Substitutions in a nanobody directed at a GAF and ANTAR domain-containing protein

The target, a GAF and ANTAR domain-containing protein from Nocardiaceae, presented a largely polar site in which acidic and basic side chains lay close together, among helices, loops and a few small hydrophobic residues. A binder covering such a surface must make up for the water it displaces, and a charge that suits one neighbour may repel the next. All structures and changes in binding described here were computational predictions, not experimental observations.

Target sequence, possibly a single domain of the protein: MSERRLVHVFEELADALAPGFDTIDLLRTLTHRTVELIAIDAAGILLTDEHGHLTSVASTTEPVHTLEQLEVADARGPCYDCFTAGRPLVNLSRDAASARWPRFQHLSTEVGFGAVHAVPLRLRDQVIGSLNMFCVATGSLSAEDIDTSRALARITAIGLLHKRAASSAQKEAAQLRQALTSRIIIEQAKGMLAESAGCTPAVAFDALRRYARTHGRPLHDVAAEVVHGTLTPPTSG

Starting nanobody (VHH): QVQLQESGGGLVQAGGSLRLSCAVSGISSSDYMIYWYRQAPGKQRELVAIIRIRGSTAYADSAKGRFTISRDNTKNTVYLQMDNLKPEDTAVYYCNAQRSYDSYWGQGTQVTVSS

Computed backbone of the complex, before any changes:
């Protein structure tokens, strides 16, 4: 593995993290570049959804997807446990893996893999998934390859967590704008009705509320019609 | 247009040998990871052997020591030499070429090993 190839892959991932990035494209890039950069044969990703449930969201091969589905269904396995522990699960012997996850190990052998390694998609104390690495041959990943995989997983986790935070802030801002808009139009209607009817703002507000209640309509809709001149609720009885 | 065509399957007695070929057109096989898979009726598709872009190889336990994957770049063809065949090797064998988002499959070739 050359330093130039490593730098190019990190530049590609950084570009893929540009604002408005496509999550699916980012995950596909991560899995395929991991296979190209380090001594593994296939890769996949487990990622939490908005409810915190893990799903299989990327795989370079069908056997990886099959194994990831088994781990999710069983709520156990090397990739699942990597997520729950928040720590790498790498270089376990075949015997150790068989003892811990007999169903996973049986299926893994059946579909042709001899080794599995997982590193968490995490930033500090936030773990959102795992980057899962599969080898046909038995054996160990080098310390360099483990370090590279952890770095790739970290930059991807930064981007995903940043995107989740931005989406949440946008949802909150939209909700606040809607609440302020409703309050603004009600205040406008109250002022316009008070002026035209020659009454206090309190009397005007009561008239708006009474009309809305009597006609089973939202107060902000009634207010909007008053502001637009299509409705003039009575201010006295 | 990209095409992978497997050939070389057939009926062979246990202990015998076959050489499968995956003829590749429309892409250079040396730019792709090449996988050989097999699938017996009612079984999961099994990854058997890999030749990587840089030429290194790997084999599943079921194939190790008996199967050899190789690439001939001048013919743009990938081979799977299968020796000491057993009845449990009976399956349809598929080649797959994969790079980034590109994944191309052959139609498969039947291998039947009689006891």

Residues were numbered sequentially along each chain, not by an antibody scheme. Each mutant was made from, and compared with, the best design up to that point, called the incumbent.

1. Y35F in CDR1 with I50T in CDR2 came out far behind the starting design in the prediction. Binder Y35 had hydrogen-bonded to the backbone of target D41 and rested against T61, while binder I50 lay against target D41 and V136. The mutant could not be placed reliably on the target. Removing the tyrosine hydroxyl or shrinking the nonpolar side chain at 50 could each have been responsible.

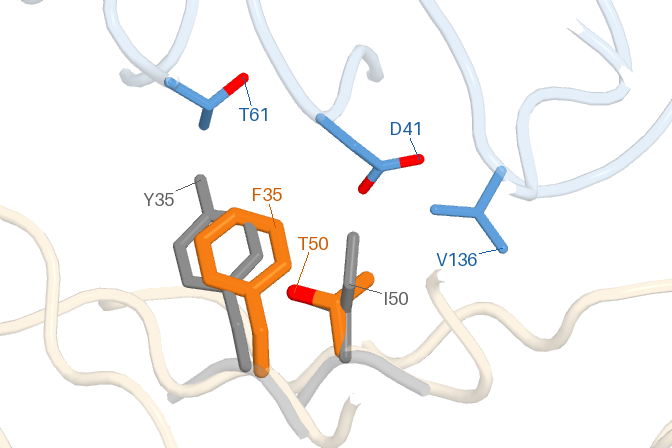
Y35F and I50T near target D41, T61 and V136, with old side chains in gray, new ones in orange and target residues in blue. Throughout, dashed lines are the polar contacts of just the one model drawn; some don't hold up in repeat predictions, and the text doesn't count them.

2. M33R in CDR1 with Q98K in CDR3 was predicted to be severely damaging. Binder M33 had only grazed target V35 and D41, whereas binder Q98 lay against target T60 and hydrogen-bonded to its backbone. No dependable complex emerged. Exchanging a neutral amide for a charged amine may have disturbed that bond, although the two substitutions were not separated.

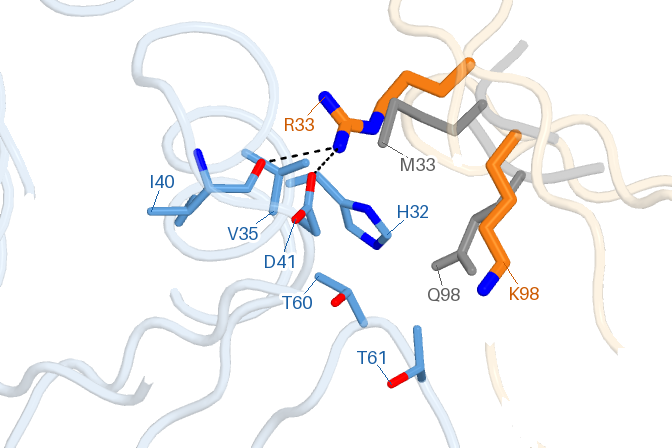
M33R and Q98K near target V35, D41 and T60.

3. Combining R52Y in CDR2 with S100H in CDR3 put the mutant far behind in the prediction. Binder R52 had formed a salt bridge with target D41, and binder S100 had hydrogen-bonded to target R33 and, through its own backbone, to H32. Tyrosine could not supply the ion pair, and histidine demanded more room than serine, but the mutant's placement was too uncertain to show which mattered.

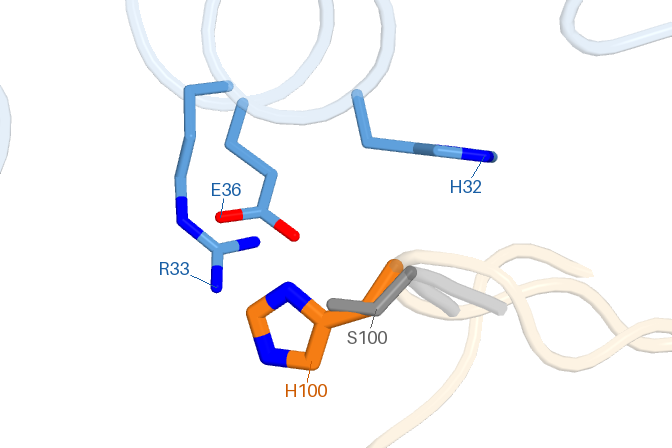
S100H, overlaid on the incumbent's pose, near target H32, R33 and E36.

4. A large loss was predicted for Y35W with A58V in CDR2. Both substitutions added bulk, the first where the binder met target D41 and T61, the second against target V136. Tryptophan also lacked the hydroxyl of tyrosine. Crowding or a lost hydrogen bond was plausible, though no trustworthy complex was available to confirm either.

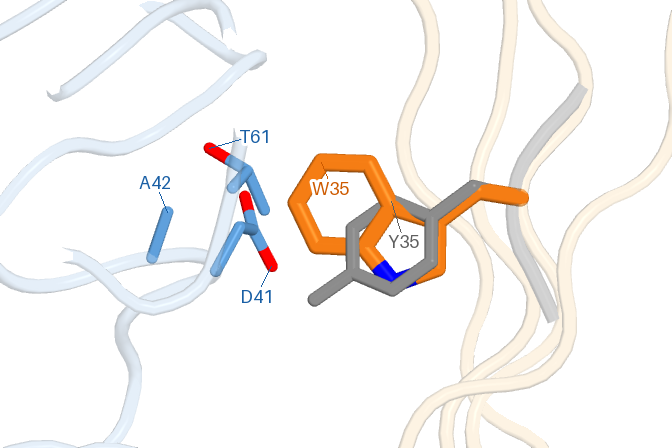
Y35W, overlaid on the incumbent's pose, near target D41, A42 and T61.

5. R52Y with Y101E in CDR3 came out far behind in the prediction. Besides giving up the salt bridge to target D41, the mutant lost the ring of binder Y101, which had leaned on target R28 and hydrogen-bonded to the side chain and backbone of D25. Glutamate could in principle attract R28 or repel D25, but the binding mode was unresolved. The starting design remained the incumbent.

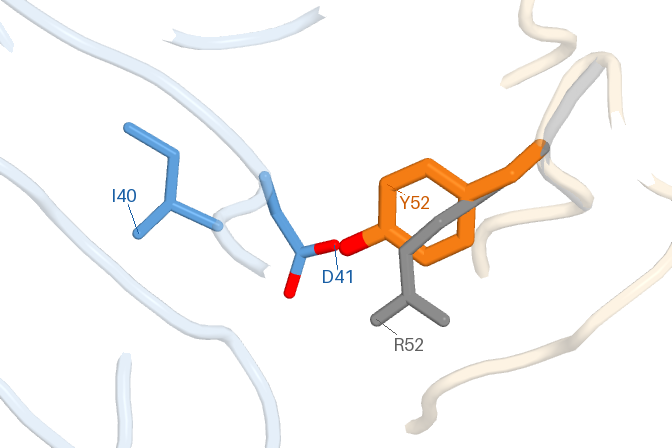
R52Y, overlaid on the incumbent's pose, near target I40 and D41.

6. M33R with S100E was predicted to be advantageous, and this mutant became the incumbent. The new binder R33 lay against target V35, which methionine had hardly reached. Binder E100 kept the backbone hydrogen bond to target H32 and turned the hydrogen bond with target R33 into a salt bridge. It also touched target R28, T29 and H32 and hydrogen-bonded to T29. These gains apparently outweighed its proximity to the like-charged target E12. Credit could not be divided, but the result suggested that mutant 2 had suffered from Q98K or from that particular pairing.

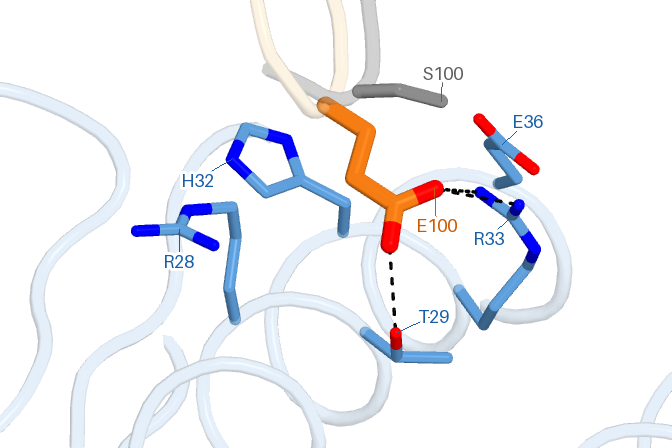
S100E near target R28, T29, H32, R33 and E36.

7. R52K with Y101D came out ahead in the prediction, and both were carried forward. Binder K52 gave up the salt bridge with target D41 and instead hydrogen-bonded to the backbone of target V35, I38 and I40, an arrangement suited to a compact ammonium group among carbonyl oxygens. Binder D101 formed a salt bridge with target R28, which tyrosine had simply rested against. Framework Q44 also gained contact with target V111. Either substitution could have driven the improvement.

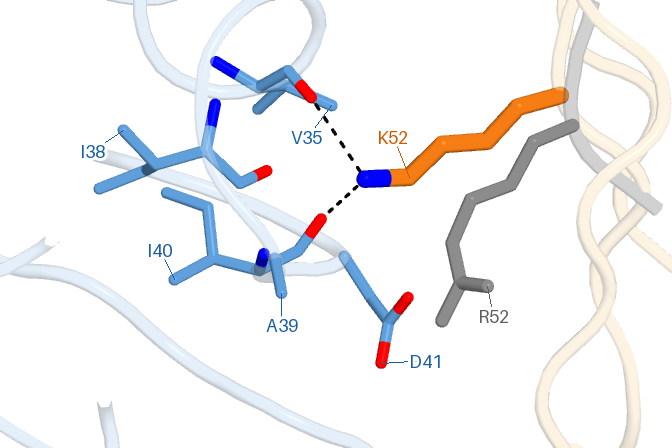
R52K near target V35, I38, I40 and D41.

8. I50V with K52L was predicted to be highly damaging. Valine shortened the binder side chain that had touched target D41, and leucine could donate none of the hydrogen bonds that K52 had made to the target backbone. Leaving those backbone groups without a partner was a likely cost, although the mutant had no reliable placement in which to check this.

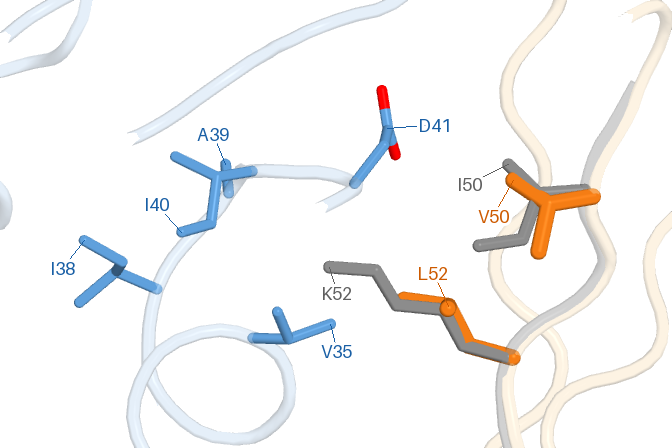
I50V and K52L, overlaid on the incumbent's pose, near target V35, I38, I40 and D41.

9. The reversion K52R, together with E100Y, fell far behind in the prediction. Arginine recovered the salt bridge with target D41 at the expense of the backbone hydrogen bonds. Binder Y100 lay along target R28, T29, H32 and R33 and kept the hydrogen bond to T29, but had no charge to pair with target R33. Elsewhere, binder A58 gained contact with target V136, while binder R33 lost a hydrogen bond to target H32 and binder Q44 left target L107. Broad aromatic contact evidently did not compensate for the combined losses.

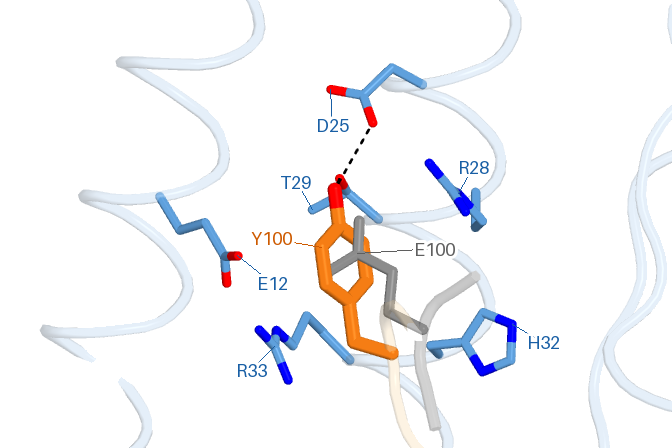
E100Y near target R28, T29, H32 and R33.

10. For Q98R with E100Y, the prediction was again a large loss. Binder Q98 had touched target H32 and T60 and hydrogen-bonded to the T60 backbone, and binder E100 had paired with target R33. The mutant's position on the target was uncertain. Adding a positive charge and removing a negative one may have made CDR3 a poor match for a helix bearing arginines.

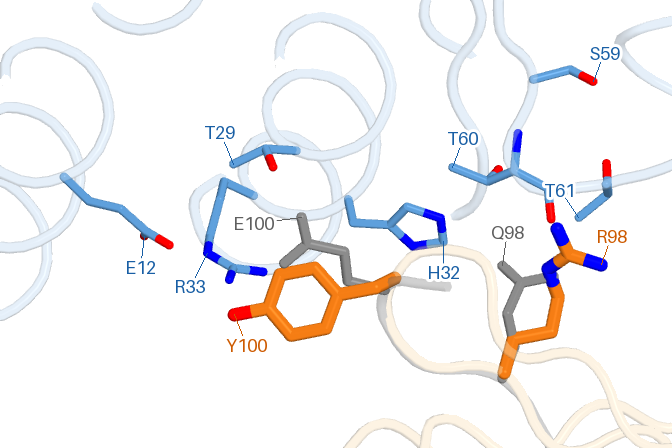
Q98R and E100Y, overlaid on the incumbent's pose, near target H32, R33 and T60.

11. S28I in CDR1 with K52Y was predicted to be advantageous, and the mutant replaced the incumbent. Binder position 28 made no persistent target contact before or after. Binder Y52 exchanged the backbone hydrogen bonds of lysine for contact with target A39, I40 and D41 and a hydrogen bond to D41. The nanobody also shifted. Binder Y35 moved its hydrogen bond from the backbone of D41 to the side chain and lay against that residue. Binder R33 took up the D41 backbone, releasing its hydrogen bond to target H32 and a salt bridge with E36. This regrouping around D41 plausibly explained the gain, although an indirect effect of S28I was not excluded. Y52 had also been present in mutants 3 and 5, so its value seemed to depend on the surrounding sequence.

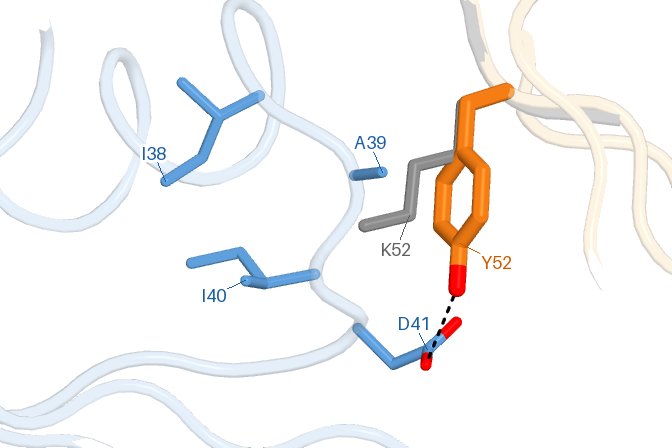
K52Y near target I38, A39, I40 and D41, with the previous binder overlaid on the new pose.

12. Y35S with E100A came out far behind in the prediction. Binder S35 made no lasting contact, presumably being too short to reach target D41. Binder A100 touched target H32 and E36 and made a backbone hydrogen bond to E36, removing the like-charge approach of glutamate to that residue but also the salt bridge with target R33. Binder R33 left target V35 and gained a hydrogen bond to the I40 backbone, while binder R54 and R99 gained contact with target E144 and E36, respectively. The additions apparently fell short of replacing the lost interactions.

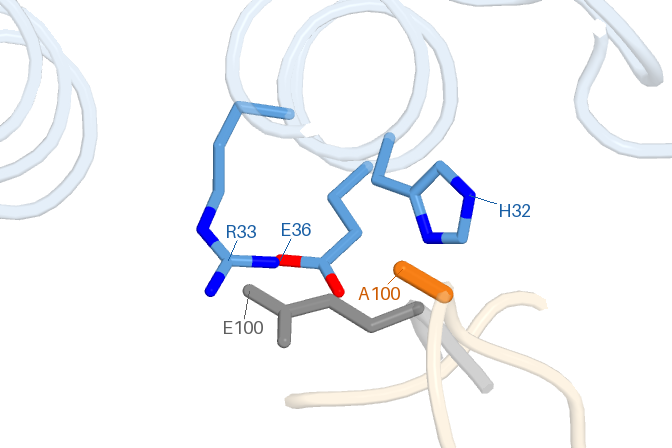
E100A near target H32, R33 and E36, with the previous binder overlaid on the new pose.

13. Y52I with R54Y, both in CDR2, was predicted to be strongly damaging. Isoleucine removed the ring and hydroxyl that had engaged target A39, I40 and D41. Binder R54 had lain against target S2 and L37, hydrogen-bonded to the L37 backbone and formed a salt bridge with E144, which neutral tyrosine could not reproduce. No credible complex was obtained, so the loss could not be apportioned.

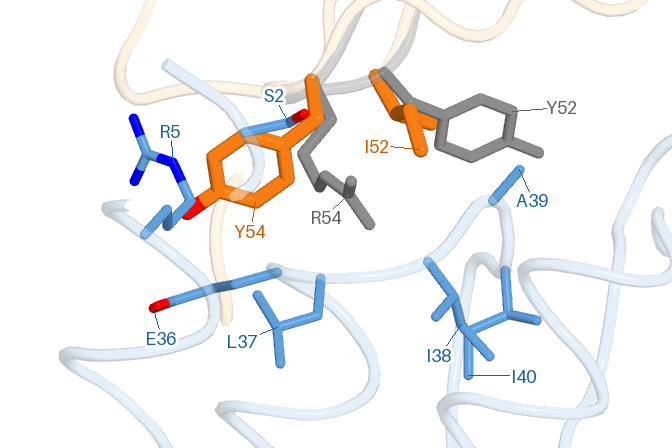
Y52I and R54Y, overlaid on the incumbent's pose, near target S2, L37, A39 and I40.

14. The CDR2 pair I50Y and I53N finished far behind in the prediction. Binder I50 had only brushed target D41, V136 and A137, and tyrosine added a hydrogen bond to D41. Binder I53 had rested on target R5 and E36, whereas asparagine hydrogen-bonded to the E36 backbone and, through its own backbone, to that of target M1. The nanobody shifted, however: binder R33 lost target V35 and the D41 backbone, and binder Y35 lost its hydrogen bond to D41. The new bonds seemed to have displaced a more favorable arrangement.

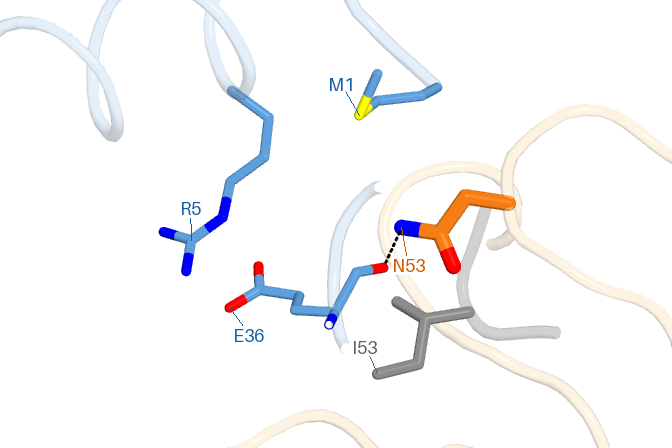
I53N near target M1, R5 and E36.

15. A steep decline was predicted for Y35L with R54Y. Leucine could not hydrogen-bond to target D41 through its side chain, and tyrosine at binder position 54 again forfeited the salt bridge with target E144. The mutant could not be positioned with confidence. Since it retained Y52, that residue was evidently not enough to hold the predicted complex together.

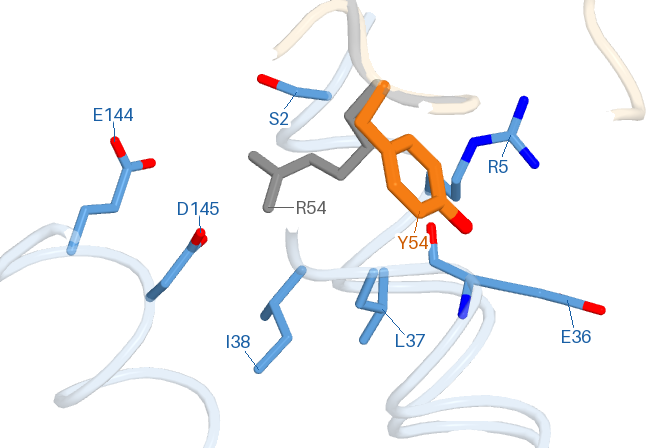
R54Y, overlaid on the incumbent's pose, near target S2, L37 and E144.

16. Y35N with the reversion E100S was predicted to be very damaging. Binder N35, although polar, made no sustained target contact, and binder S100 offered target R33 a hydrogen bond in place of a salt bridge. Binder R33 lost target V35 and the D41 backbone, framework L47 left target V136, and binder R99 approached the like-charged target R5. New contacts from binder I53 to target L37 and from binder R54 to target T148 did not appear to compensate. As in mutant 12, shortening both side chains had disturbed their neighbours.

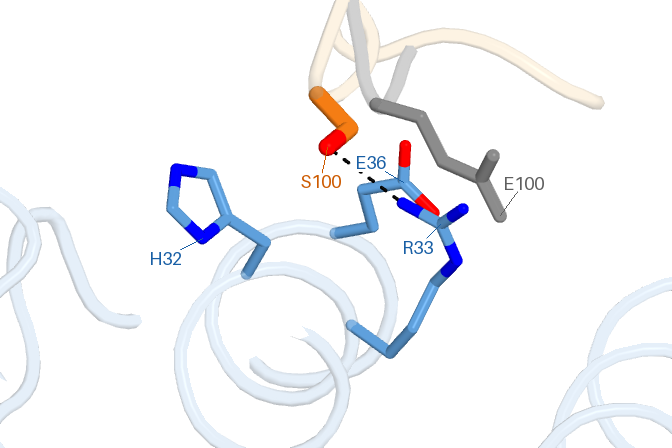
E100S near target H32, R33 and E36, with the previous binder overlaid on the new pose.

The best design overall was mutant 11, which carried S28I, M33R, R52Y, S100E and Y101D relative to the start. It came out far ahead of the starting design in the prediction, and its interface was modelled with confidence.

Final sequence: QVQLQESGGGLVQAGGSLRLSCAVSGIISSDYRIYWYRQAPGKQRELVAIIYIRGSTAYADSAKGRFTISRDNTKNTVYLQMDNLKPEDTAVYYCNAQREDDSYWGQGTQVTVSS

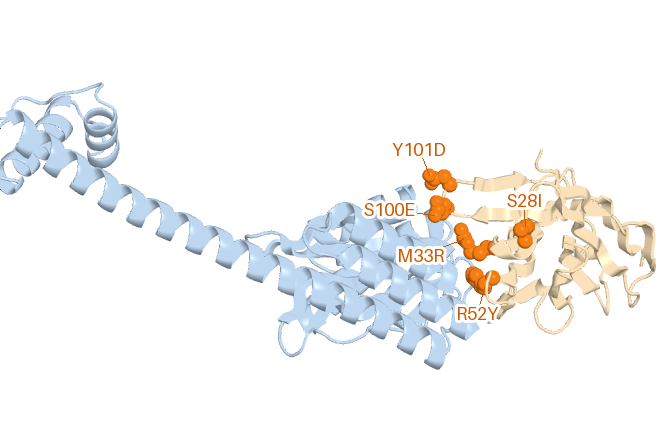
The final complex, with the target in pale blue, the binder in pale orange and side chains that differ from the start as orange spheres.

The predictions favored a binder that surrounded target D41 with long hydrogen-bond donors: tyrosines at binder positions 35 and 52 for its side chain, and arginine at 33 for its backbone and for contact with target V35. On either side they favored complementary charges, with binder R54 against target E144 and binder E100 against target R33, despite the nearby target E36. Nonpolar contact came from binder I53, on target R5 and E36, and framework L47, on target V136 and A137, while framework D61 hydrogen-bonded to target T138. Binder D101 paired with target R28 when introduced, but neither it nor I28 made a steady contact in the final complex.

The predictions disfavored mutants that replaced Y35 or I50, put an aliphatic residue at 52, removed the charge at 54 or 100, or placed a basic residue at 98. Extra hydrogen bonds did not pay when the group around target D41 was disrupted. Because every mutant carried two substitutions, these preferences remained inferences about combinations rather than isolated effects.